# Side-chain replacements in a minibinder against ACR

The target is ACR (COG1399) from Acidaminococcus, possibly a single domain of it.

Target sequence: MIKINVAEIKKQLIGSASYHYELDPEALDLTEDDVSLEGQVVADFTLHNGGELILLDGSLHFSVKGECGRCLKPLVQPLVSTLEERYYPEGTENLPDDAFTYKFDVVDVTDALRESLLLTVPARMLCKPDCKGICPVCGADRNVAPCNCDTRTIDPRLQALEALLEK

Starting binder sequence: QDFSRLFWRFYRRAAKEGSIRAILRLVSRLKRRLSQDPAFTDEVRDLFENFIRYIRRSLENGDDPEDALAAFYDFILEIIAPMQQ

Modelled complex:
């Protein structure tokens, strides 16, 4: 829970304040089901008095642990999320579809940070753009030692069964 | 590709918040993010725009959040297939 009182920012015509957080995943309500992170999430952002709203600008730096989608080798990918969000007082009419709200002069940035992080995580991770993957017949890493195996007819489920039967 | 995982995470968050405003925010942010992906075809864009229009109207009408959440569930089922690679 990252709650920030913006009363002082709101009193000044061009009020703003900058913040730096080094966050464990739990502070953003992130679980292993959401994403596997290495290290902390580093958040650097500014809140601005935008008149009728509070503006959030900044970035998140974090590293995602996973496996290559082709060769299954473990990897860690550093990523950067851009933060550009708008916070309107609760009850404001005609809000933008993607706007956040706040009340009692307290902006809770937790959801904005978490959502921006999750939206940045790639759907599939690759160790390199042209990874050739694991041969389903012999298990060779084709990036290192290409093989001549015929893979045209092997169903992955049948491959697992064949390996068991050949023991 | 794990777009399904992202969609269902956002669905669970919308269900926890229990508001139509939350559904609208989350789907709008999803659309903005996914509009940069090659899988975001004209068909996918139309599905997002139609659903956002529906949810915006539900918000304006003060509809039951549970009905809006059920519609979000159905939207996710509909969008997953066109977005697969």
């Amino acid at each position: 829970m990252i709650k920030i009182n913006v009363a002082e920012i709101k009193k000044q015509l061009i009020g703003s304040a900058s913040y730096h957080y080094e966050l464990d995943p739990e502070a953003l309500d992130l679980t292993e089901d959401d994403v596997s992170l290495e290290g902390q999430v580093v958040a650097d952002f500014t809140l601005h008095n935008g008149g009728e709203l509070i503006l959030l600008d900044g970035s998140l730096h974090f590293s995602v642990k996973g496996e290559c989608g082709r060769c299954l080798k473990p990897l860690v990918q550093p990523l950067v999320s851009t933060l550009e969000e708008r916070y309107y007082p609760e009850g404001t009419e005609n809000l933008p579809d993607d706007a956040f709200t706040y009340k009692f002069d307290v902006v809770d940035v937790t959801d904005a940070l978490r959502e921006s992080l999750l939206l940045t995580v790639p759907a599939r991770m690759l160790c390199k753009p042209d990874c050739k993957g694991i041969c389903p017949v012999c298990g060779a890493d084709r990036n290192v030692a290409p093989c001549n195996c015929d893979t045209r007819t092997i169903d992955p489920r049948l491959q697992a069964l064949e390996a068991l039967l050949e023991k | 590709q794990d777009f399904s995982r992202l969609f269902w995470r956002f669905y669970r968050r919308a269900a926890k918040e229990g508001s139509i405003r939350a559904i609208l925010r989350l789907v709008s942010r999803l659309k903005r993010r996914l509009s940069q992906d090659p899988a975001f075809t004209d068909e996918v864009r139309d599905l997002f725009e139609n659903f956002i229009r529906y949810i915006r109207r539900s918000l304006e009408n003060g509809d039951d959040p549970e009905d809006a959440l059920a519609a979000f569930y159905d939207f996710i089922l509909e969008i997953i297939a066109p977005m697969q690679q």

All structures and binding effects here are predicted by computer, and none has been measured.

## Arginines facing the target's acidic residues

What does R13G+R29Y do to the starting design? Binder Arg13 forms a salt bridge with target Asp29, while binder Arg29 bridges to the target's Glu85 and Glu115 and hydrogen-bonds to its Ser116. The predicted effect is strongly negative. Gly13 makes no steady contact, Tyr29 rests on target Glu115 and Leu119, and the binder shifts. Lost charge pairing and glycine's tendency to loosen helices may both contribute.

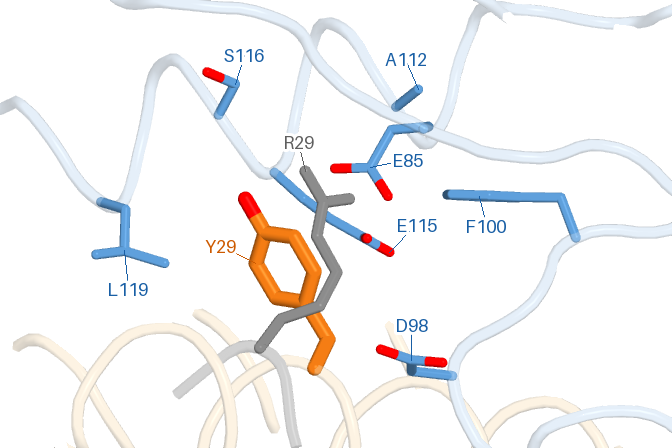
R29Y near target Glu85, Glu115 and Leu119, with the old side chain gray, the new one orange and target residues blue. Throughout, dashed lines are the polar contacts of just the one model drawn; a bond that most other predictions lack is treated as absent in the text.

How does R29L fare alone? It puts a hydrocarbon where arginine pairs with those two glutamates, and the predicted effect is negative. Leu29 touches target Asp98 and Glu115 but cannot offset their charge, which suggests that this site needs a basic residue.

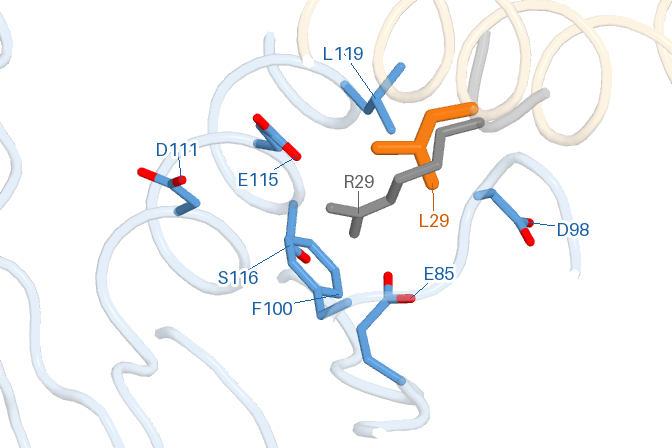
R29L beside target Glu85, Asp98 and Glu115.

And R13I? Besides its salt bridge, binder Arg13 lies against the similarly charged target Arg114. This mutant has a positive predicted effect and becomes the working design. Ile13 only grazes target Arg114, Glu115 and Leu118, so relief from repulsion is a likelier explanation than new packing.

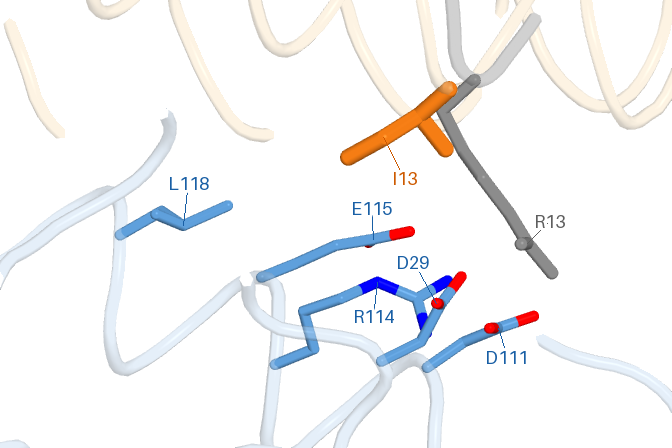
R13I among target Asp29, Arg114, Glu115 and Leu118.

## Around target Glu115 and the flanking loops

What follows from D2N+L26H? Binder Asp2 brushes target Ala123, and binder Leu26 lies against target Glu115. The predicted effect is large and negative. Asn2 settles onto Ala123 and His26 hydrogen-bonds to Glu115, but binder Leu6 loses its hydrophobic contacts and binder Arg9 its salt bridge. Those losses may outweigh the gains, though neither replacement can be singled out.

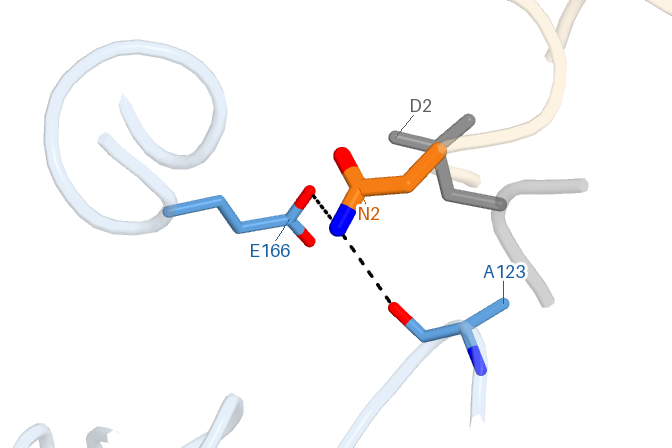
D2N next to target Ala123.

What about E17T+R21T? Binder Glu17 sits near the like charge of target Asp111, and binder Arg21 leans on target Leu95. Here the predicted effect is negative. Neither threonine keeps a steady contact, and binder Leu6 leaves target Leu118 and Leu119, so lost packing may cost more than reduced repulsion saves.

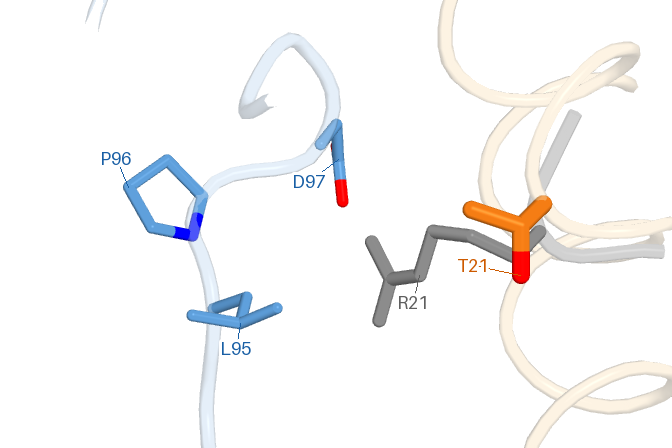
R21T by target Leu95, Pro96 and Asp97.

## Target Leu119 and its neighbors

How does the design respond to L30Y? Leu30, on the binder's second helix, contacts target Leu119. The replacement has a negative predicted effect. Tyr30 touches the same leucine, so the contacts do not explain the result.

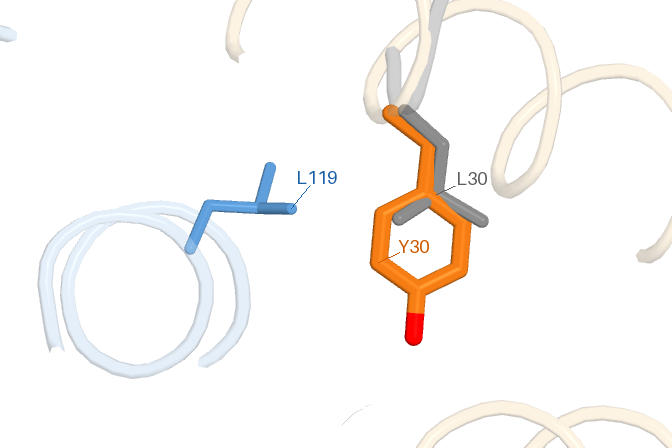
L30Y beside target Leu119.

What happens with F10L? Phe10, on the binder's first helix, spans target Glu115, Leu118 and Leu119. The effect is predicted to be negative. Leu10 reaches only Leu119, and binder Arg9 loses its salt bridge to target Asp34. The smaller side chain may seat this helix less well, despite new contacts elsewhere.

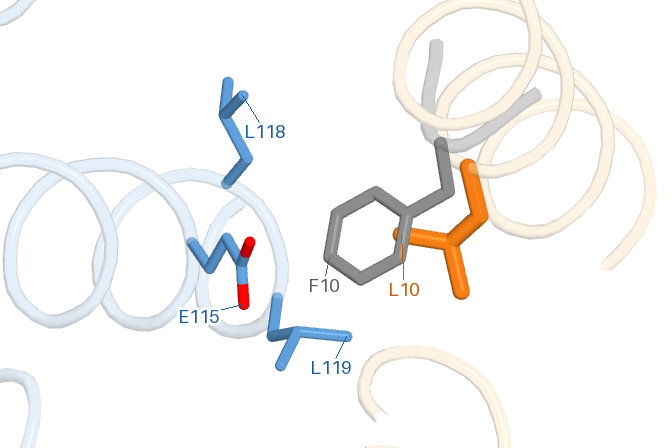
F10L with target Glu115, Leu118 and Leu119.

Where does L24R+R29N lead? Binder Leu24 rests on target Asp97, and binder Arg29 still pairs with target Glu85 and Glu115. The prediction is a strongly negative effect. The binder shifts, with Arg24 staying on Asp97 and Asn29 touching only target Leu119. Losing the charge at position 29 is again a plausible cause, though Arg24 may share responsibility.

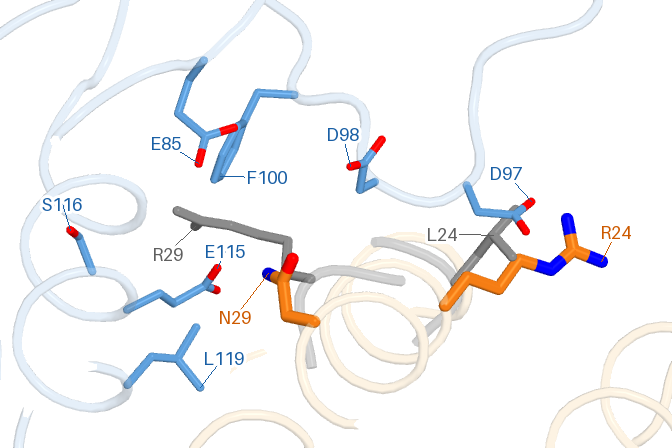
L24R+R29N near target Glu85, Asp97, Glu115 and Leu119.

What comes of F10M+R29K? It replaces the ring lying across target Leu118 and Leu119 and the arginine bridging target Glu85 and Glu115. The predicted effect is positive, and both replacements join R13I in the working design.

Lys29 keeps both salt bridges, consistent with a need for positive charge there. Met10 touches only Leu119, as Leu10 does, so that contact alone cannot explain the different outcomes. The binder also shifts, its Arg5 and Arg9 gaining hydrogen bonds to the backbone of target Ala123 and Leu118, respectively. This new seating may be the benefit, but neither replacement can claim it alone.

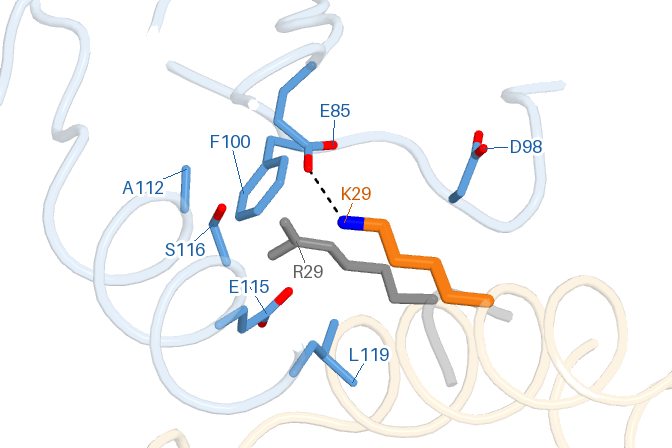
R29K among target Glu85, Asp98 and Glu115.

## The target's Asp97–Phe100 stretch and the Asp111 side

What does R25E+S28V bring? Binder Arg25 lies against target Asp98 and Phe100, hydrogen-bonds to the backbone of target Ala99 and forms a salt bridge with target Glu115. Binder Ser28 just reaches target Asp97. The predicted effect is strongly negative. The mutant cannot be placed reliably on the target, plausibly because Glu25 brings negative charge to an acidic patch.

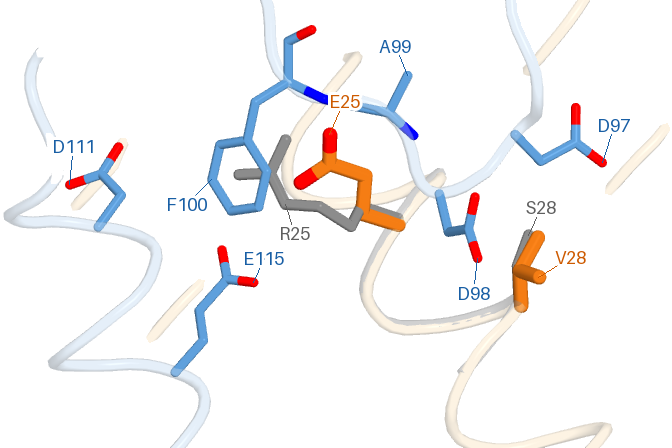
R25E+S28V laid onto the working design's pose, near target Asp97, Asp98 and Glu115.

How about L24I+R25Y? This mutant alters the leucine against target Asp97 and the same well-connected arginine. Its predicted effect is also strongly negative, and no trustworthy bound arrangement emerges. Tyrosine offers bulk but cannot form arginine's salt bridge, which may be the problem, although Ile24 is not tested separately.

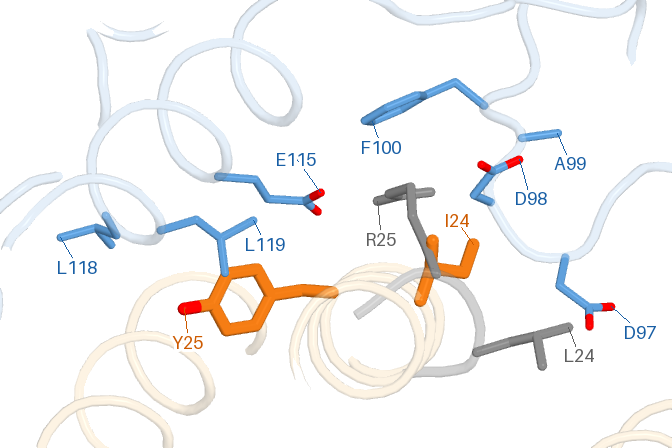
L24I+R25Y overlaid on the working design's pose, by target Asp97, Phe100 and Glu115.

What is the result of R5A+E17R? Binder Arg5 hydrogen-bonds to the backbone of target Ala123. Binder Glu17 pairs with target Arg114 while lying against the target's Asp111 and Glu115. A negative effect is predicted. Arg17 gains salt bridges to target Asp29 and Asp111 but sits near Arg114, and Ala5 scarcely reaches Ala123. The new repulsion or the lost hydrogen bond could be responsible.

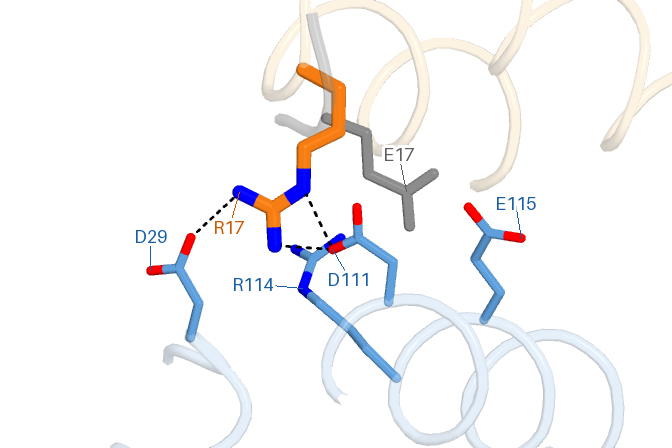
E17R among target Asp29, Asp111 and Arg114.

What does R25S do by itself? Only the arginine linking the target's Asp98–Phe100 stretch to its Glu115 changes. The predicted effect is large and negative. Ser25 makes only glancing contacts, and binder Arg9 loses hydrogen bonds to the target backbone. Together with the glutamate and tyrosine mutants, this suggests that position 25 needs both reach and positive charge.

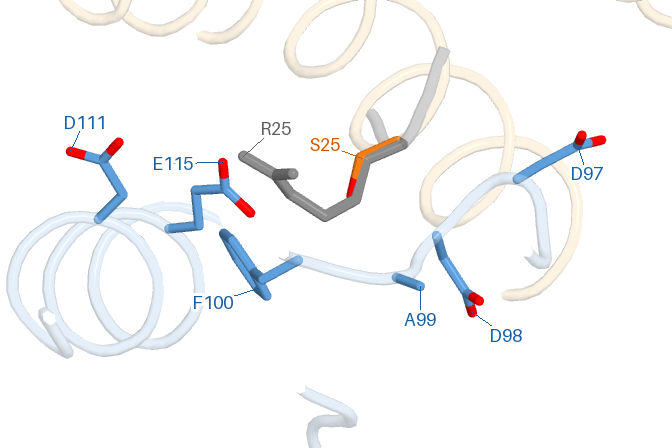
R25S near target Asp98, Ala99, Phe100 and Glu115.

## Along the target from Arg114 to Ala123

How does D2E+S28T compare? Binder Asp2 and Ser28 lightly touch target Ala123 and Asp97, respectively. The predicted effect is roughly neutral, and the working design stays as it is. Glu2 and Thr28 sit more snugly against the same partners, which apparently adds little.

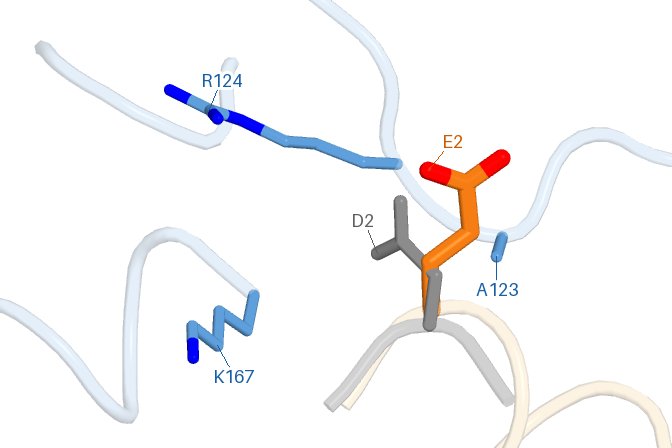
D2E beside target Ala123 and Arg124.

What changes with I13E+R33K? Binder Ile13 now rests on target Leu118, and binder Arg33 hydrogen-bonds to the backbone of target Leu119. The predicted effect is positive, so the working design takes both replacements.

Glu13 forms a salt bridge with target Arg114, despite the target's nearby Asp111 and Glu115. Lys33 keeps the backbone bond and adds packing against Leu119. The progression from arginine to isoleucine to glutamate fits repulsion from Arg114 giving way to attraction, though Lys33 may also contribute.

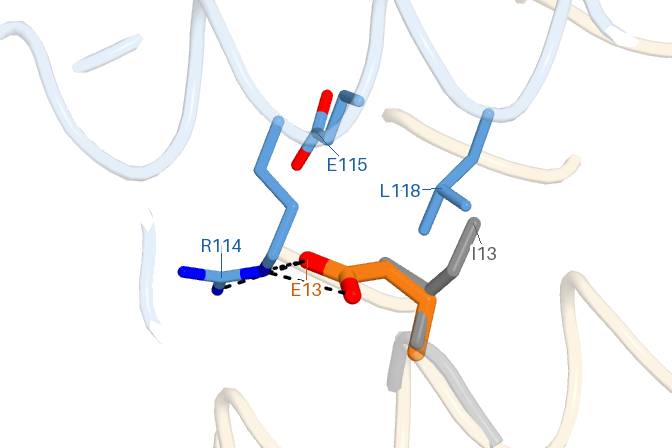
I13E with target Arg114, Glu115 and Leu118.

And R9K+L26V? Binder Arg9 hydrogen-bonds to the backbone of target Leu118, Val121 and Pro122, while binder Leu26 lies against target Glu115. This pair has a strongly negative predicted effect. Lys9 turns to target Asp34, and Val26 hardly reaches Glu115. Lysine probably cannot reproduce the spread of hydrogen bonds from arginine's broad tip, but the shorter valine may matter too.

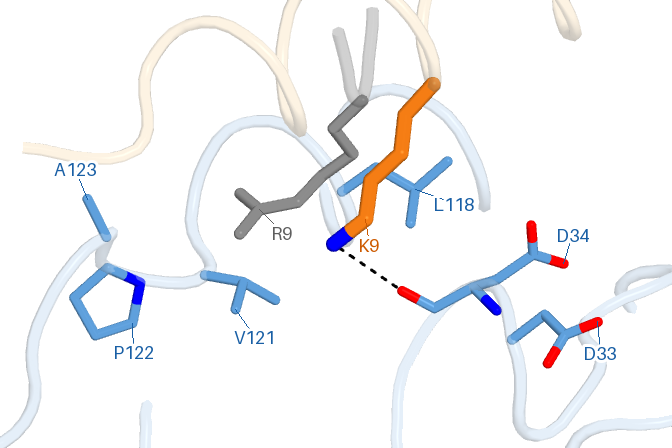
R9K near target Asp34, Leu118, Val121 and Pro122.

## The whole interface

Which design comes out best? It carries F10M+R13E+R29K+R33K relative to the start, and it is predicted to be far better, with a confidently modelled interface.

Final binder sequence: QDFSRLFWRMYREAAKEGSIRAILRLVSKLKRKLSQDPAFTDEVRDLFENFIRYIRRSLENGDDPEDALAAFYDFILEIIAPMQQ

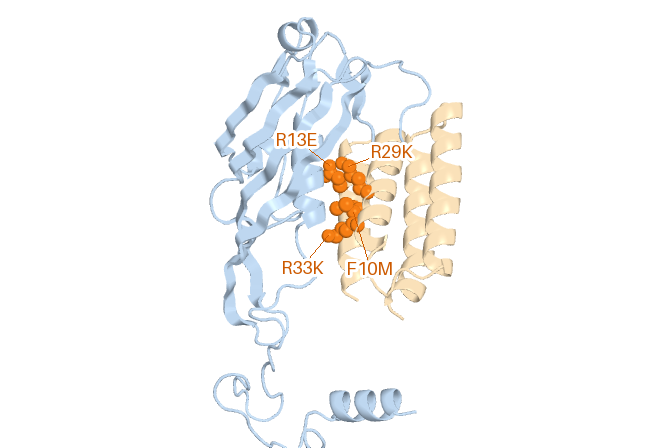
The final complex, with the target pale blue, the binder pale orange and side chains that differ from the start as orange spheres.

What does this target want from a binder? The predictions favor long, basic side chains on the binder's second helix: Arg25 toward target Ala99 and Glu115, and lysine or arginine at position 29 between target Glu85 and Glu115. On the first helix, they favor glutamate or isoleucine over arginine at position 13, opposite target Arg114. Paired replacements also suggest keeping binder Arg5 and Arg9 to hydrogen-bond with the target backbone.

Binder Met10 and Leu30 supply hydrophobic cover for the target's Leu118–Leu119 patch, with binder Leu26 and Lys33 alongside. The predictions disfavor removing the positive charge at binder position 25 or 29, placing tyrosine at 30, or exchanging Phe10 for leucine.